# Editing a minibinder against a TetR/AcrR family regulator domain

The target was a TetR/AcrR family transcriptional regulator C-terminal domain-containing protein from Burkholderiaceae.

Target sequence: MTRQNPFRSILLASRRFNTDFAFALYEQVLAAFAELGLSAKESAFWFRLIGGYVCGAGMAEVASREQVADATTLLLEHAPERIAYPHVRAIAPHLAVERLEANFELSLDVLFGALAAQVAARQAGD

Starting binder sequence: MEIPSNLSEFADYLIFALYVLKGWKRMLEEIFPRANPRNKEKREEEFEEYIEEFDELEEELEEELEELEEE

In silico complex, binder last:
């Protein structure tokens, strides 16, 4: 497997996704974090957590579209003979490429829900 | 068609950028209404402008991706 730096595509071909637009977006999100009462340290934690997830989801989508066979198919083709991991086998059908976008939205719901709960707890202490 | 690896890198970039943009746009849309910004009217105007810019960029990236995915 040849692995490239996961951010190479952004750095090399960032004309449409240039730094000014991205940083203006980040500034808006971070300003909203601050307005909710998060410290700079807390904001950095959430920024990294959310950013790490969306980057990982983007890389998973890219990997699913490359010339490599569907990961679910590969797992299932080799599961009877080479995988002694019943929990891995049980989830393989649910890792199908068709679920990536729906799982992305559900994952953002989970992350936002945790952030909103943290903020709600703060504001309840007014 | 010139260099297949160059086309693949552009398609990979576009897919990745779409996911990154969708994630941050969704977070902004969820967070901003709960914030209490100083200069609320100005901040709401700026927010709407950014959402419009996001929608335009997202649509453009999707069109470029569809063109690159032709067989």
């Amino acid at each position: 497997m040849t692995r490239q730096n996961p951010f190479r595509s952004i750095l090399l071909a960032s004309r449409r996704f240039n730094t000014d637009f991205a940083f203006a977006l980040y500034e808006q999100v971070l300003a909203a974090f601050a307005e909710l009462g998060l410290s700079a340290k807390e904001s950095a934690f959430w920024f990294r957590l959310i950013g790490g997830y969306v980057c990982g989801a983007g890389m998973a989508e890219v990997a699913s579209r490359e010339q490599v066979a569907d990961a679910t198919t590969l797992l299932l083709e080799h599961a009877p003979e080479r995988i002694a991991y019943p929990h891995v086998r049980a989830i393989a059908p649910h890792l199908a490429v068709e679920r990536l976008e729906a799982n992305f939205e559900l994952s953002l719901d989970v992350l936002f829900g945790a952030l909103a709960a943290q903020v709600a707890a703060r504001q309840a202490g007014d | 068609m010139e260099i297949p690896s160059n086309l693949s890198e552009f398609a990979d970039y576009l897919i990745f950028a779409l996911y990154v943009l969708k994630g941050w746009k969704r977070m902004l849309e969820e967070i901003f209404p709960r914030a209490n910004p100083r200069n609320k009217e100005k901040r709401e105007e700026e927010f709407e402008e950014y959402i419009e810019e996001f929608d335009e960029l997202e649509e453009e990236l999707e069109e470029e991706l569809e063109e690159l995915e032709e067989e």

All structures described here, and all gains, losses and ties in binding, are computational estimates rather than measurements.

## Candidate 1: E9Y + M27H + Y50E

Introducing E9Y + M27H + Y50E decreased predicted affinity relative to the parent sequence, here the starting binder. No reliable pose emerged. In the parent, binder E9 had no stable target contact, M27 lay against target I50 and F112, and Y50 against target A24 and Q28. Polar histidine may have suited the greasy site at 27 poorly, but the edits could not be separated. None was kept.

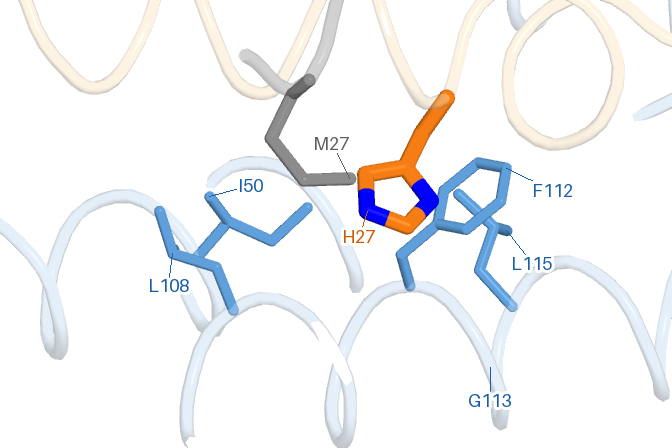
M27H overlaid on the parent's pose near target I50 and F112, with the old side chain gray, the new one orange and target residues blue. Each close-up shows one of several predicted models, with close polar atoms joined by dashes; the text goes by what most predictions agree on, which may be fewer bonds.

## Candidate 2: W24Q

What happened to predicted binding with W24Q was that it stayed about level. Binder W24 had reached target L25, V29, F47, I50 and G51, whereas glutamine touched only L25. New contacts from binder M27 to target V29 and binder L28 to target L25 may have compensated, although binder L57 lost target F21. The parent sequence was retained.

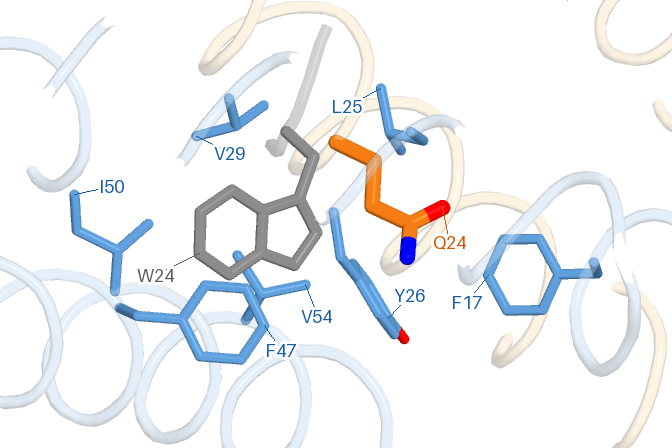
W24Q among target L25, V29, F47 and I50.

## Candidate 3: V20I

With V20I, modelled binding came out about equal to that of the parent sequence. Valine in the binder's first helix had touched target F17 and C55, and isoleucine kept only C55. The site apparently accepted either branched hydrophobic residue, with no reward for the extra carbon. The edit was not adopted.

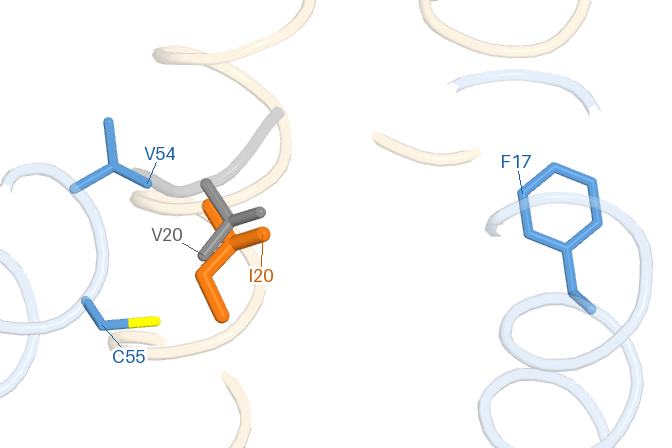
V20I beside target F17, V54 and C55.

## Candidate 4: R43A

The R43A variant was predicted to bind about as tightly as the parent sequence. Alanine in the binder's second helix gave up arginine's hydrogen bond to target Q28 and salt bridge with target E35. Elsewhere, binder Y13 gained a hydrogen bond to target N18, and binder L28 reached target L25. The arginine's interactions thus seemed dispensable or readily offset. R43 stayed.

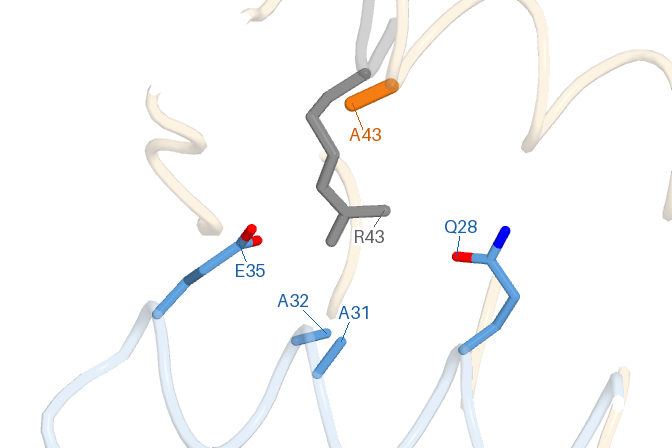
R43A near target Q28 and E35.

## Candidate 5: D12H + P37K

The computed consequence of D12H + P37K was preserved binding. Binder D12 had rested on target V62, close to the like charge of target E66. Histidine kept the V62 contact and hydrogen-bonded to E66. In the binder's loop, P37 had grazed target E35, while lysine found no lasting partner. Despite the apparent relief of repulsion, the pair brought no net gain and was set aside.

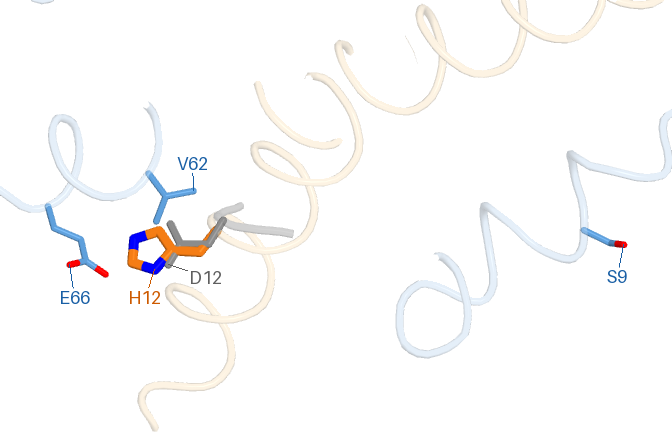
D12H beside target V62 and E66.

## Candidate 6: M27Y

Against the target, the M27Y form was predicted to perform worse than the parent sequence, and its placement was uncertain. Flexible binder M27 had fitted against target I50 and F112. A rigid ring with a polar tip was probably harder to accommodate there, a reading also consistent with the earlier candidate containing histidine. Methionine was retained.

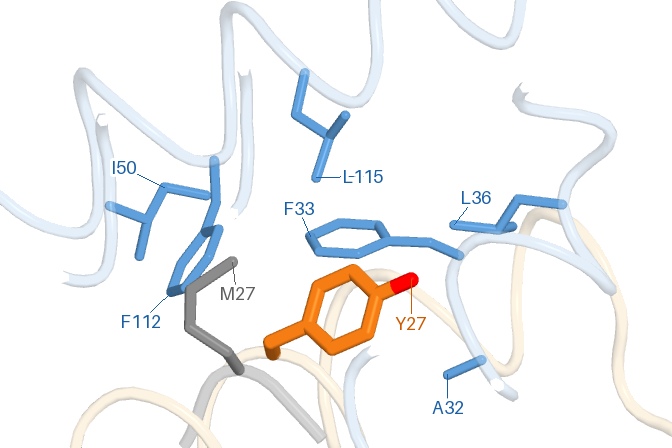
M27Y near target F33, I50, F112 and L115.

## Candidate 7: Y50T

Introducing Y50T into the binder greatly increased its predicted affinity. Tyrosine in the second helix had leaned on target A24 and Q28. Threonine gave up A24 but stayed against Q28 and hydrogen-bonded to it. Binder F10 also gained target S9, while binder L57 lost target F21. A short side chain with a hydroxyl near the backbone may have let the helix settle better beside Q28. This candidate became the parent sequence.

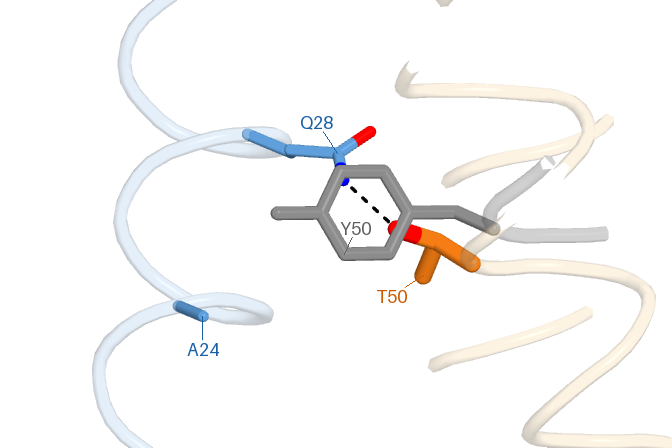
Y50T beside target A24 and Q28.

## Candidate 8: I3M + D12N + F47W

With I3M + D12N + F47W, predicted binding went down. Binder M3 touched target F7 as isoleucine had, and N12 replaced the repulsion from target E66 with a hydrogen bond. Binder W47 lost phenylalanine's marginal contact with target Q28.

Elsewhere, binder L21 gained target F21, but binder P4, F10 and A35 lost target I10, S9 and A32, respectively. These scattered losses may have outweighed the gains, though no single edit could be blamed. All were dropped.

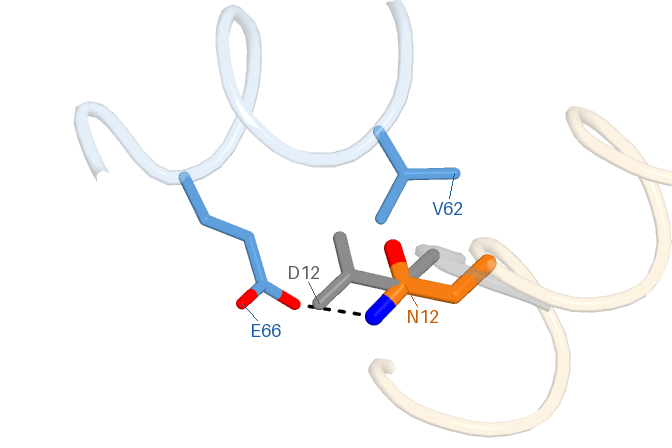
D12N beside target V62 and E66.

## Candidate 9: N36Q + R43E

With N36Q + R43E, computed binding came out far weaker than for the parent sequence, and no dependable pose was found. Binder N36, in the loop, had lacked a steady partner, while R43 had formed a salt bridge with target E35. Since alanine had been tolerated at 43, placing a negative charge near E35 was a likelier problem than losing the bridge. The loop edit could also have contributed. Neither was kept.

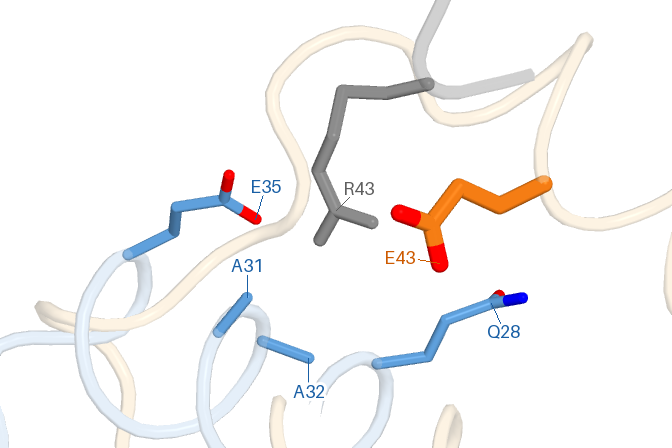
R43E overlaid on the parent's pose near target Q28 and E35.

## Candidate 10: R26P + L28P + L57I

The R26P + L28P + L57I variant was predicted to bind far less tightly than the parent sequence and could not be placed with confidence. Binder R26 had formed salt bridges with target E105 and D109 and touched L108. Binder L28 had contacted target Q28 and V29, and binder L57 target R16. Proline lacks the backbone hydrogen that a helix needs, so the prolines plausibly distorted the first helix as well as removing its contacts. The candidate was discarded.

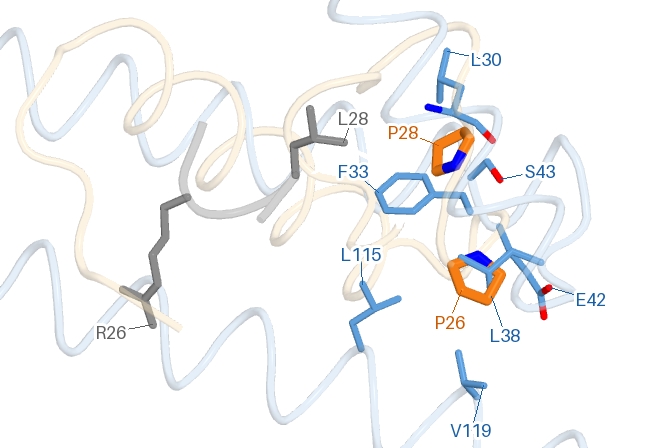
R26P and L28P overlaid on the parent's pose, with target L30, F33, L38 and L115 among the residues drawn.

## Candidate 11: I3L + L28E + F47I

The predicted consequence of I3L + L28E + F47I was greatly weakened binding, with no well-defined pose. In the parent, binder I3 had touched target F7, L28 had covered target Q28 and V29, and binder F47 had only brushed target Q28. Putting a carboxylate against hydrophobic V29 was the most suspect change, but it was not tested alone. The parent sequence stood.

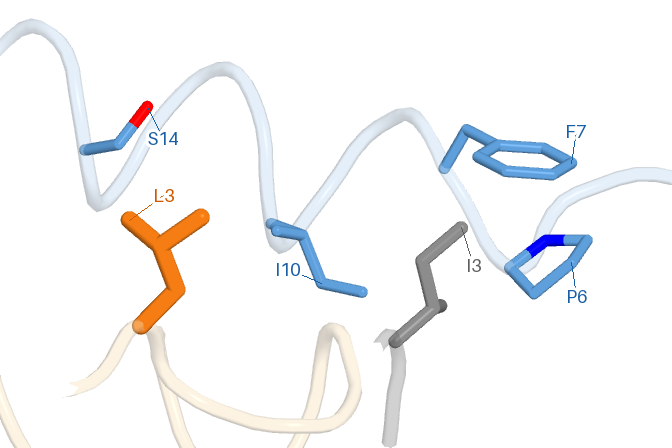
I3L overlaid on the parent's pose near target P6, F7 and I10.

## Candidate 12: K22R + F54L

Against the target, the K22R + F54L form performed better than the parent sequence in the prediction. Binder K22 had skimmed target F104, and arginine made no stable contact. Binder L54 kept phenylalanine's partners, target F21 and L25, so an aromatic ring seemed unnecessary there. Binder R34 gained target L36, while binder W24 lost target L25. These small changes did not clearly explain the improvement. Both edits were carried forward.

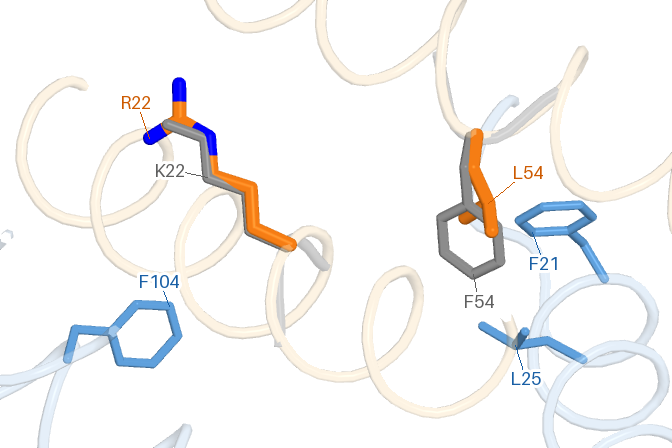
F54L and K22R with target F21, L25 and F104.

## Candidate 13: P4A

Introducing P4A left predicted affinity essentially unchanged. Neither proline nor alanine at this position, in the binder's N-terminal loop, held a steady target contact, which probably explained the indifference. Proline was retained.

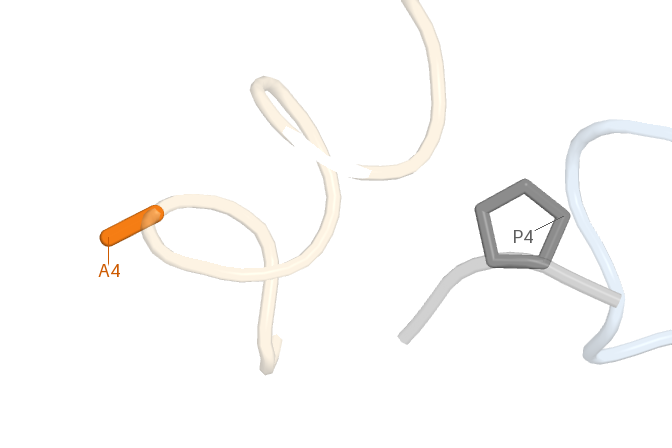
P4A with the parent binder overlaid on the new pose and no target residue close enough to be drawn.

## Candidate 14: A11D + Y19N

What happened to modelled binding with A11D + Y19N was that it fell. Binder A11 had made no stable contact, and aspartate brought a like charge close to target E66. Binder Y19 had spanned target A57, G58, E61 and F104, with a hydrogen bond to E61. Asparagine touched only G58 and E61 and lacked that bond.

The pose shifted, with binder V20 gaining target V54, binder L61 gaining target A13, and binder R34 losing target L36. Repulsion and lost aromatic packing were both plausible causes of the decline. Neither edit was adopted.

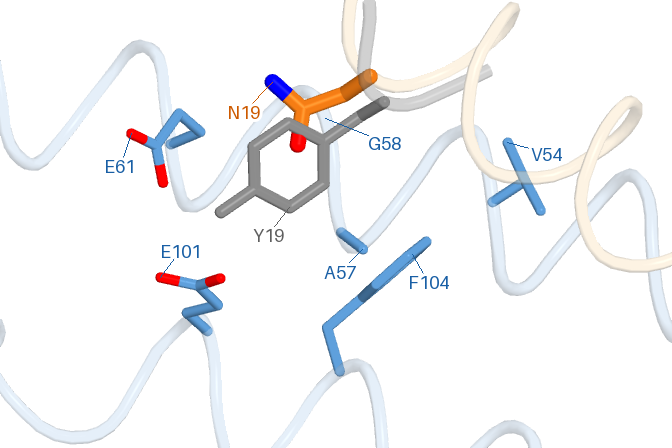
Y19N near target A57, G58, E61 and F104.

## Candidate 15: I15V

With I15V, expected binding was about equal to that of the parent sequence. Valine kept isoleucine's contacts with target E61, V62 and R65, suggesting that the smaller side chain sufficed. Binder F10 and V20 gained target P6 and F17, respectively, and binder Y13 hydrogen-bonded to target S14, without net benefit. I15 stayed.

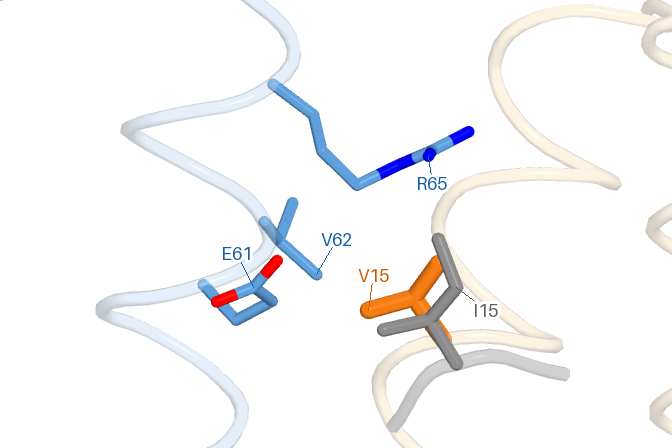
I15V against target E61, V62 and R65.

## Candidate 16: L7Q + F16V + M27L

The L7Q + F16V + M27L variant was predicted to bind more tightly than the parent sequence. Binder position 7 had no steady contact before or after. Binder V16 kept target G58 and M59 but exchanged C55 for S9. Binder L27 preserved methionine's contacts with target V29, F33, I50 and F112, consistent with a preference for aliphatic side chains there.

The pose shifted: binder V20 gained target V54 and binder I31 gained target V29, while binder D12, W24 and I31 lost contact with target E66, I50 and L36, respectively. Less bulk at 16 may have let the helix reseat, but no edit was isolated. Together they defined the new parent sequence.

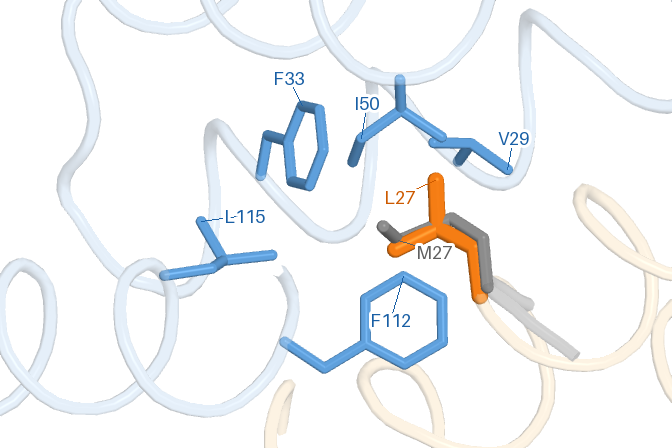
M27L among target V29, F33, I50 and F112.

## Candidate 17: D12N + F32I

The estimated consequence of D12N + F32I was unchanged binding. Binder N12 stayed on target V62 and again replaced repulsion from target E66 with a hydrogen bond. Binder I32 reached target Q28, where phenylalanine had had no stable contact, but binder L28 lost Q28. Binder W24 gained target L25, and binder I31 traded target V29 for L36. The exchanges appeared to cancel, and the edits were not kept.

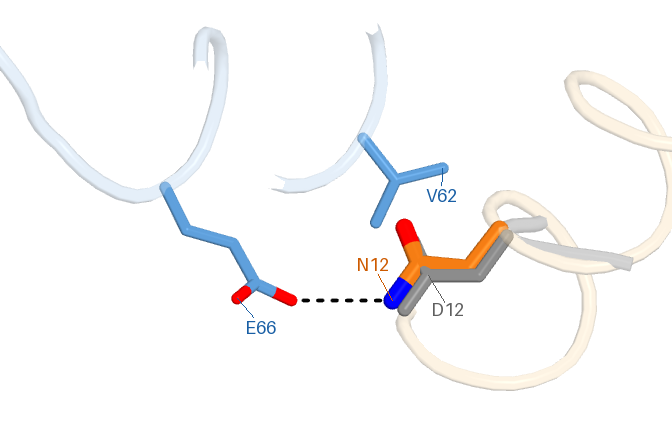
D12N with target V62 and E66.

## The final design

Candidate 16 was the best overall, with predicted binding far stronger than at the start and a confidently modelled interface. It carried L7Q + F16V + K22R + M27L + Y50T + F54L.

Final binder sequence: MEIPSNQSEFADYLIVALYVLRGWKRLLEEIFPRANPRNKEKREEEFEETIEELDELEEELEEELEELEEE

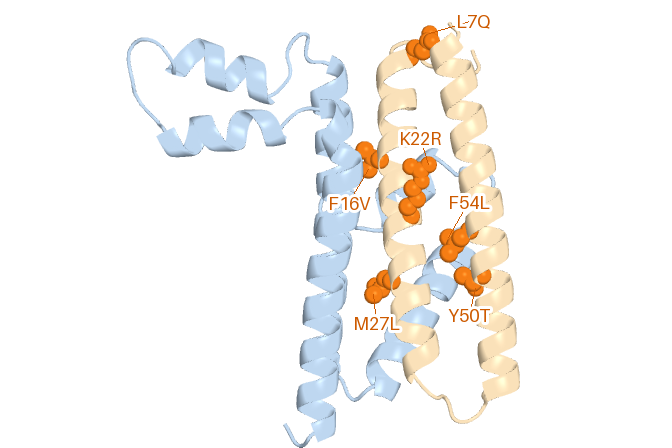
The final complex, with the target pale blue, the binder pale orange and side chains that differ from the start as orange spheres.

## What the predictions favored

The predictions favored an intact first helix with a largely hydrophobic face. Binder L27, L28 and I31 gathered around target V29, and position 27 accepted methionine or leucine against target I50 and F112. Small branched residues served at binder 15, 16 and 20, along the target stretch from V54 to R65. Binder Y19 supplied a ring against target F104 and a hydrogen bond to E61, and binder R26 paired with target E105 and D109, although neither was edited alone. Binder W24 made broad contacts, yet glutamine could replace it.

On the second helix, the clearest preference was for small, hydrogen-bonding threonine at binder 50, facing target Q28. Leucine at binder 54 sufficed to cover target F21 and L25. Removing the salt bridge at binder 43 made little difference, and candidates adding a hydrogen bond at binder 12 gained nothing overall.

The predictions disfavored tyrosine at binder 27. With less certainty, because the edits came in groups, they argued against histidine there, prolines in the first helix, shrinking binder Y19, and acidic residues at binder 11, 28, 43 or 50.